User: The target is shikimate kinase from Cytophagia.

Target sequence: MQHLRLFLVGLAGSGKSTLGKQLAERLGAPFYDLDSQIENRVGMSIPEYFSQQGQANFRIQESECLNELIATQDSFVLATGGGAPCFHFNMDAMNEHGTTIYLDVNPGDLALRILEDGVENRPLLKSYDQQDLIAEIRAMKEKRQGFYQQAQIKIRDNQITVDMIVSELKSAGKL

Starting minibinder: MSKVQKYLKEFLEINEAAEKTGNEPGTFYVLDGLLDYYEKHKDDPEVKANRKEYLEALLKVAKKR

Co-folded model of the target and the binder:
Amino acid sequence: MQHLRLFLVGLAGSGKSTLGKQLAERLGAPFYDLDSQIENRVGMSIPEYFSQQGQANFRIQESECLNELIATQDSFVLATGGGAPCFHFNMDAMNEHGTTIYLDVNPGDLALRILEDGVENRPLLKSYDQQDLIAEIRAMKEKRQGFYQQAQIKIRDNQITVDMIVSELKSAGKL
Amino acid sequence: MSKVQKYLKEFLEINEAAEKTGNEPGTFYVLDGLLDYYEKHKDDPEVKANRKEYLEALLKVAKKR
Repeated sequence: MQHLRLFLVGLAGSGKSTLGKQLAERLGAPFYDLDSQIENRVGMSIPEYFSQQGQANFRIQESECLNELIATQDSFVLATGGGAPCFHFNMDAMNEHGTTIYLDVNPGDLALRILEDGVENRPLLKSYDQQDLIAEIRAMKEKRQGFYQQAQIKIRDNQITVDMIVSELKSAGKL
Repeated sequence: MSKVQKYLKEFLEINEAAEKTGNEPGTFYVLDGLLDYYEKHKDDPEVKANRKEYLEALLKVAKKR
């Protein structure tokens, strides 16, 4: 495998980890999950670290972990947390040292994936509760879109597949 | 308490503290964590068994303040 660093960015629930594992297997490259790497680095779960040290320190650890992977690993597929591109010039670092892939899934589709059984079978979920979740996911996308749109490859689909990612990588001359 | 219930409790505690500060969207980070964990583990029997609590946590985070 040539030097091939692939960074998956996008909203939580867009398939970064699942598709990232499949993509890494397809390409014969290691798969890393940035949040898991941070947990290994700090020796505790992310919610524990966040509670003890706060968001600012978490974002420093996130940036340091990202840059350590870049400095020490020649090839990989990395799933990043939804907020990772938005801090410490991480999106710039990823674009400089590899290929960024934005998995652009509609916020409504993300919400429905979680709510589907609950909507049909749950008296606790009201239509306004569903709207609150969709609206919050949409607000996250709007706030972060300026970072995600800096990705070199953008795939917008309600059901993204590894074949689509590979096709886009080939079309862009990255495979 | 199951591993899933502990995980949800930890995120909800972070969300409560973030809302009290009123700064950046700590709510966004909490929602990120809950949505990512669900994507990674939705097929685990423990997550399936606690899906109702999971949805309640997501809605609690998503409610406007």

All structures and effects discussed here are computed predictions rather than measurements. What does R51Y do in the binder's helix 3?

Reply: Predicted affinity is about the same. Tyr51 keeps the hydrogen bond that Arg51 makes to the backbone of target Ile114, and adds packing against target Asp117. Contacts elsewhere are both gained and lost, perhaps cancelling out. The starting design remains the current lead.

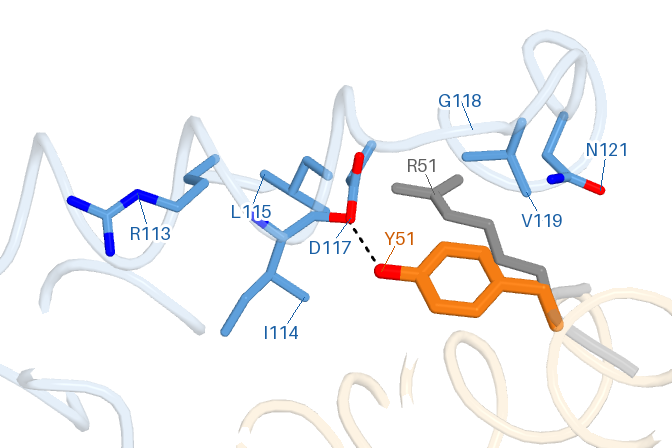
R51Y near target Ile114 and Asp117, with the old side chain gray, the new one orange and target residues blue. Throughout, dashed lines are the polar contacts of just the one model drawn; some don't hold up in repeat predictions, and the text doesn't count them.

User: What about Y29F in helix 2?

Reply: This mutant is predicted to bind better and becomes the current lead. Both rings rest against target Ile46, Phe50 and Phe58, so the partners are unchanged. That hydrophobic patch probably prefers a ring without a hydroxyl, which is costly to bury unpaired. Elsewhere, binder Ala62 reaches target Glu136, while binder Leu59 leaves target Leu125.

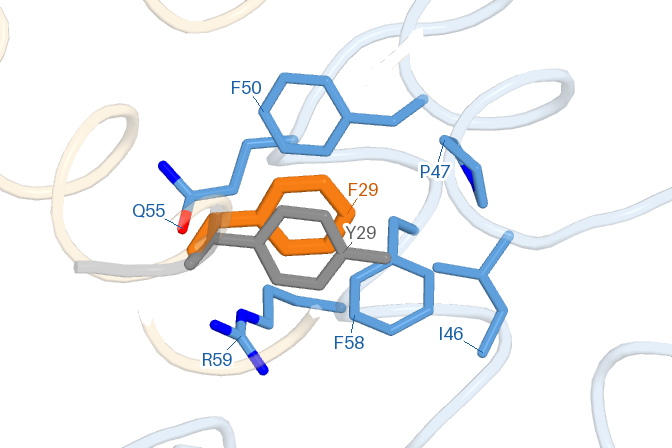
Y29F beside target Ile46, Phe50 and Phe58.

User: How does D36S, further along that helix, fare?

Reply: It ranks about level with the current lead and is not kept. Binder Asp36 lies near the like charge of target Asp35, whereas serine only grazes that residue and target Ala12. Removing the charge might ease repulsion, but the small side chain offers little contact in return.

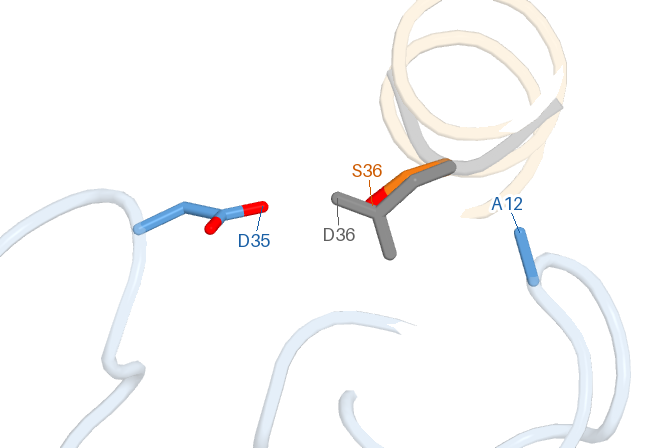
D36S next to target Ala12 and Asp35.

User: What happens with F29Y, R51Y and K63L together?

Reply: Predicted affinity decreases, so the current lead stands. Binder Phe29 touches target Ile46, Phe50 and Phe58, but the restored tyrosine retains only Phe50. Binder Arg51 here hydrogen-bonds to the backbones of target Ile114 and Asp117, and tyrosine keeps just the first bond. In the binder's terminal loop, Leu63 sits more closely against target Asp132 than lysine does. Reversing Y29F is a plausible cause, though the three effects are not separated here.

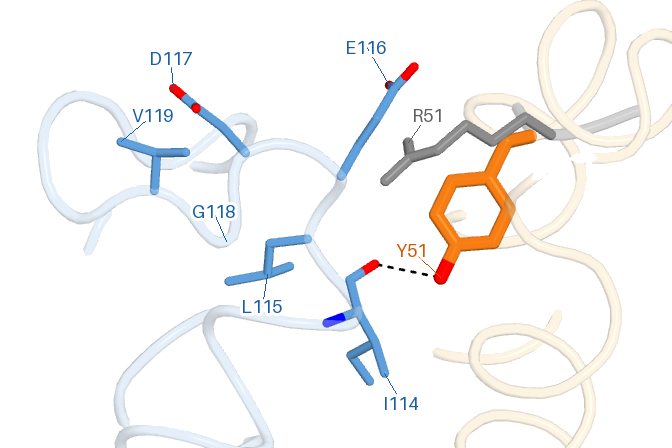
R51Y with target Ile114, Leu115 and Asp117.

User: And D36E on its own?

Reply: The modelled interaction is essentially unchanged, and the binder keeps Asp36. In place of the aspartate's close approach to target Asp35, the longer glutamate meets target Ala12, forms a salt bridge with Lys16 and hydrogen-bonds to the Gly82 backbone. These contacts look favorable, but the cost of stripping water from charged groups may offset them.

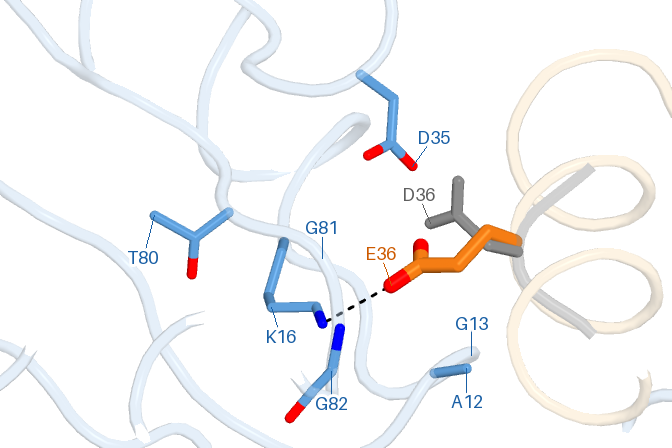
D36E among target Ala12, Lys16, Asp35 and Gly82.

User: What does Y38V do in helix 2?

Reply: It brings a predicted loss and is dropped. Binder Tyr38 lies against target Ile114 and Asp117, while valine makes no lasting contact, probably because it is too short. New hydrogen bonds from binder Asp36 and Glu39 to the target backbone apparently fail to compensate.

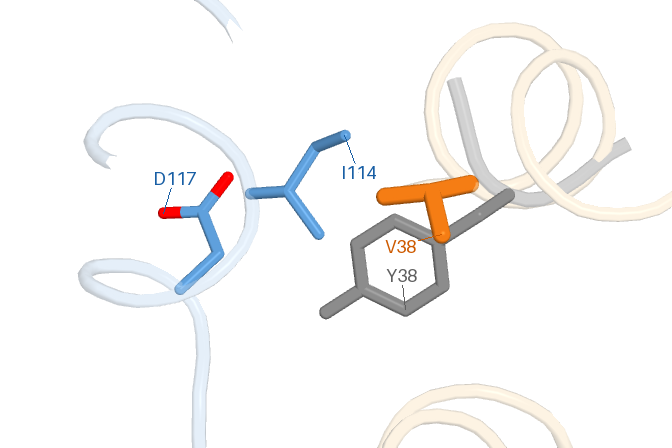
Y38V opposite target Ile114 and Asp117.

User: What about L35H, one turn earlier?

Reply: This mutant is predicted to bind far worse, so Leu35 stays. The leucine nestles among target Ala12, Ile114 and Ile137. The mutant cannot be placed reliably on the target, leaving its contacts unknown. A polar, rigid imidazole presumably suits this nonpolar site poorly.

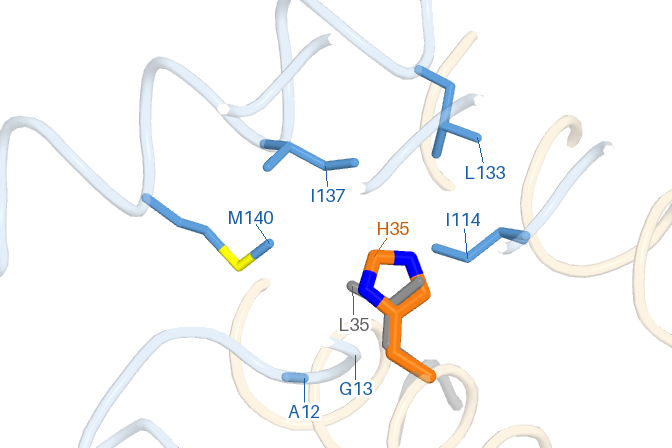
L35H with target Ala12, Ile114 and Ile137.

User: How does the combination of G26D, L55I and K64R do?

Reply: Predicted affinity increases, and all three mutations enter the current lead. In helix 2, binder Gly26 scarcely reaches target Gln55, while aspartate hydrogen-bonds to it and packs against target Phe50. In the terminal loop, binder Arg64 turns a marginal contact with target Glu136 into packing and a salt bridge, and its backbone hydrogen-bonds to target Asp132. In helix 3, binder Ile55 touches target Ile114 less than leucine does. The new polar contacts may explain the result, but no single mutation can take the credit.

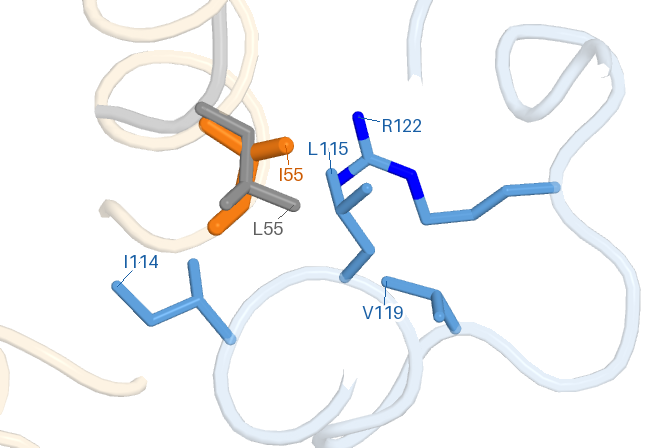
L55I near target Ile114 and Leu115.

User: Moving to helix 1, what is the effect of F11Y?

Reply: There is no clear change in predicted affinity, and Phe11 is retained. Either ring packs against target Pro47, and the added hydroxyl finds no new partner. A salt bridge between binder Lys6 and target Glu48 disappears without evident cost.

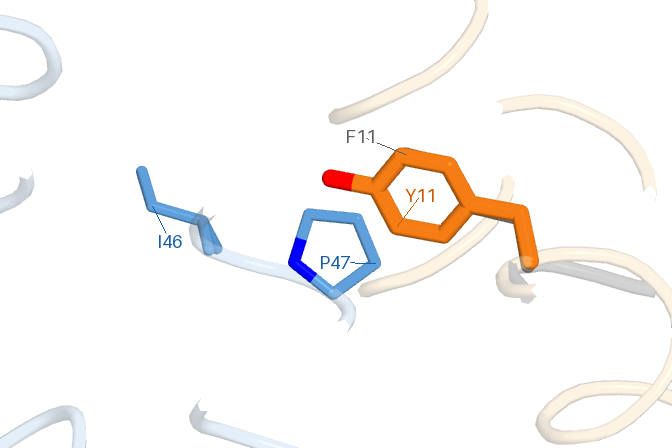
F11Y beside target Ile46 and Pro47.

User: And K6H in the same helix?

Reply: It ranks about the same, leaving the current lead in place. Histidine gives up the lysine's salt bridge and only brushes target Glu48, while binder Glu10 gains a hydrogen bond to target Ser51. The bridge seems either minor or easily compensated.

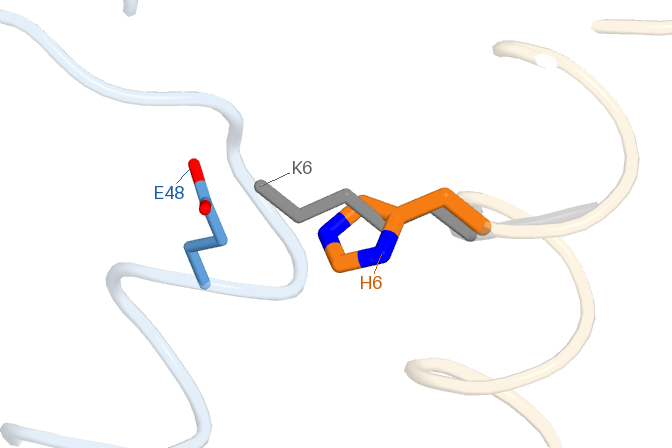
K6H next to target Glu48.

User: What follows from F29D, I55T and E56D?

Reply: The modelled interaction gets much weaker, and none is kept. Binder Asp29 forms a hydrogen bond with target Gln55 and a salt bridge with Arg59, but loses the ring's contacts with target Ile46 and Phe58. In helix 3, Thr55 only skims target Ile114, and Asp56 loses the glutamate's packing against target Leu124. Putting a charge in the hydrophobic patch is the likeliest problem, although the other mutations may contribute.

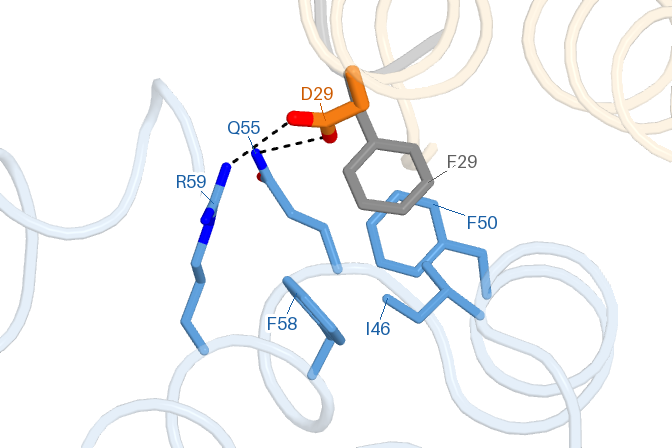
F29D among target Ile46, Phe50, Gln55, Phe58 and Arg59.

User: What about P25E, near the start of helix 2?

Reply: This is a predicted gain, and the mutant becomes the current lead. Proline and glutamate make the same backbone hydrogen bond to target Gln55, so the local contacts do not explain it. Binder Ile55 gains packing against target Ile114 while a few other contacts lapse, which could reflect a small shift in how the binder sits.

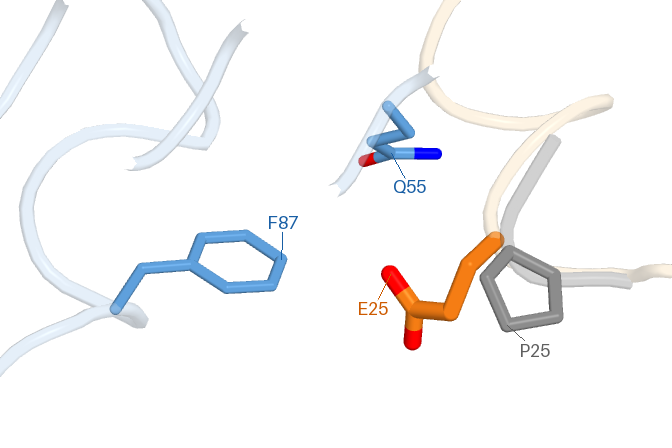
P25E near target Gln55 and Phe87.

User: How do E10D, L35I and V61A behave together?

Reply: Predicted affinity holds roughly steady, and the set is not carried forward. Binder Asp10 still touches target Pro47 and remains near the like charge of Glu48. Binder Ile35 keeps the leucine's contacts with target Ala12 and Ile137 and adds Ile114. Neither valine nor alanine at binder position 61 engages the target consistently. Position 35 seems to tolerate another aliphatic side chain, at least in this combination.

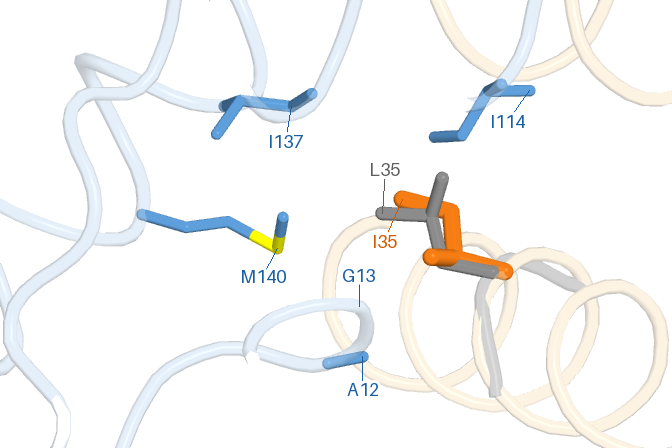
L35I amid target Ala12, Ile114 and Ile137.

User: What about D32Y, K40F and R51F?

Reply: The result is a large predicted loss, so the current lead is unchanged. In helix 2, binder Asp32 gives up its salt bridge to target Arg144, and binder Lys40 its bridge to target Asp33. Tyr32 packs widely, including against target Leu11, Met140 and Arg144, and hydrogen-bonds to Tyr148. Phe40 lies against target Ser17 and Asp33, while Phe51 keeps contact with target Asp117 and adds Gly118. The extra packing apparently cannot replace the charge pairs, though no mutation is isolated as the cause.

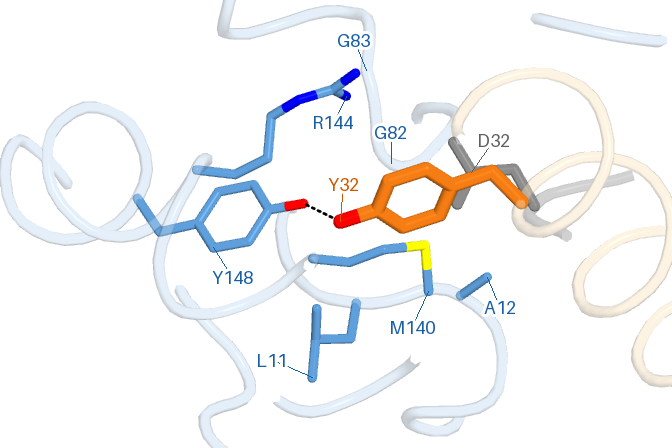
D32Y with target Leu11, Met140, Arg144 and Tyr148.

User: What does E10D do alone?

Reply: The mutant is predicted to bind about as well, and Glu10 stays. The shorter aspartate keeps contact with target Pro47 and stops packing against target Glu48, but their negative charges remain close. Side-chain length appears to matter little here.

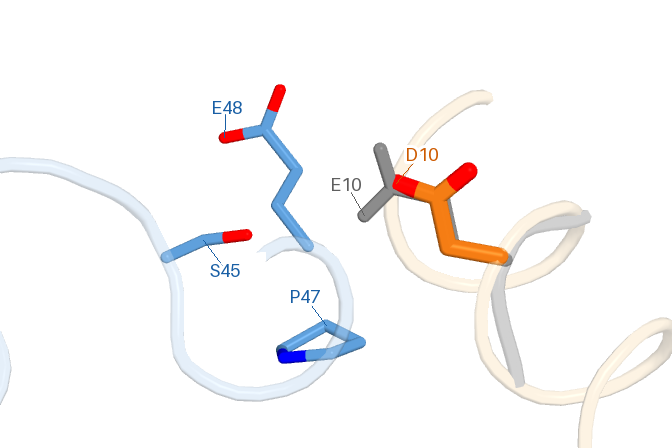
E10D beside target Pro47 and Glu48.

User: And K52E in helix 3?

Reply: It gives neither a predicted gain nor a loss, and is not adopted. Binder Lys52 has no persistent target contact in the current lead, whereas glutamate forms a salt bridge with target Arg122. Competition from water may leave that pair with little net value.

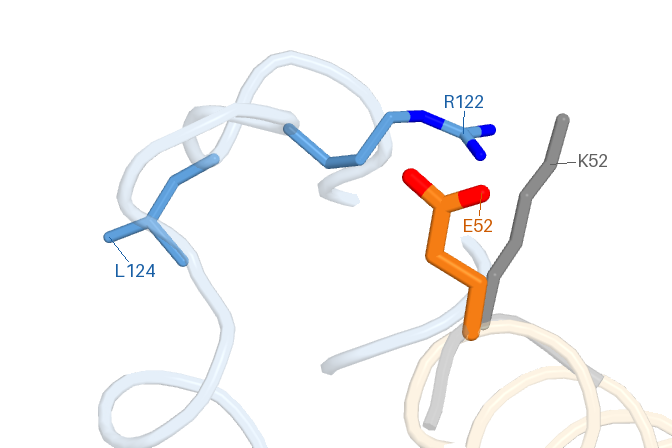
K52E near target Arg122 and Leu124.

User: Which design is best overall?

Reply: The one carrying P25E, G26D, Y29F, L55I and K64R. It is predicted to bind far better than the starting design, and its interface is modelled with confidence.

Final sequence: MSKVQKYLKEFLEINEAAEKTGNEEDTFFVLDGLLDYYEKHKDDPEVKANRKEYIEALLKVAKRR

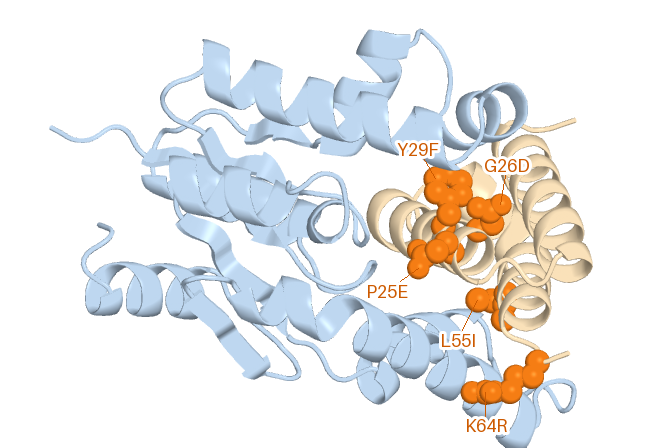
The final complex, with the target pale blue, the binder pale orange and side chains that differ from the start as orange spheres.

User: What does this target want from a binder?

Reply: The predictions favor an interface built around binder helix 2. They prefer phenylalanine at position 29 against target Ile46, Phe50 and Phe58, an aliphatic residue at 35 against target Ala12 and Ile137, and a large side chain such as tyrosine at 38 to reach target Ile114. Glutamate is favored over proline at 25, while Asp26, Ile55 and Arg64 are supported only as a group. Binder Asp32 and Lys40 appear worth keeping for their salt bridges to target Arg144 and Asp33.

Binder Phe28 and Leu31 cover target Met140, helix 1 surrounds target Pro47, and helix 3 lies along target Ile114 and Leu133, though most of these contacts are not probed directly.

The predictions argue against histidine at binder position 35 and valine at 38 and, less directly, against a negative charge at 29 or aromatic replacements for the charges at 32 and 40. New salt bridges from positions 36 and 52 bring no predicted gain, so an added contact is not enough by itself to favor a mutation.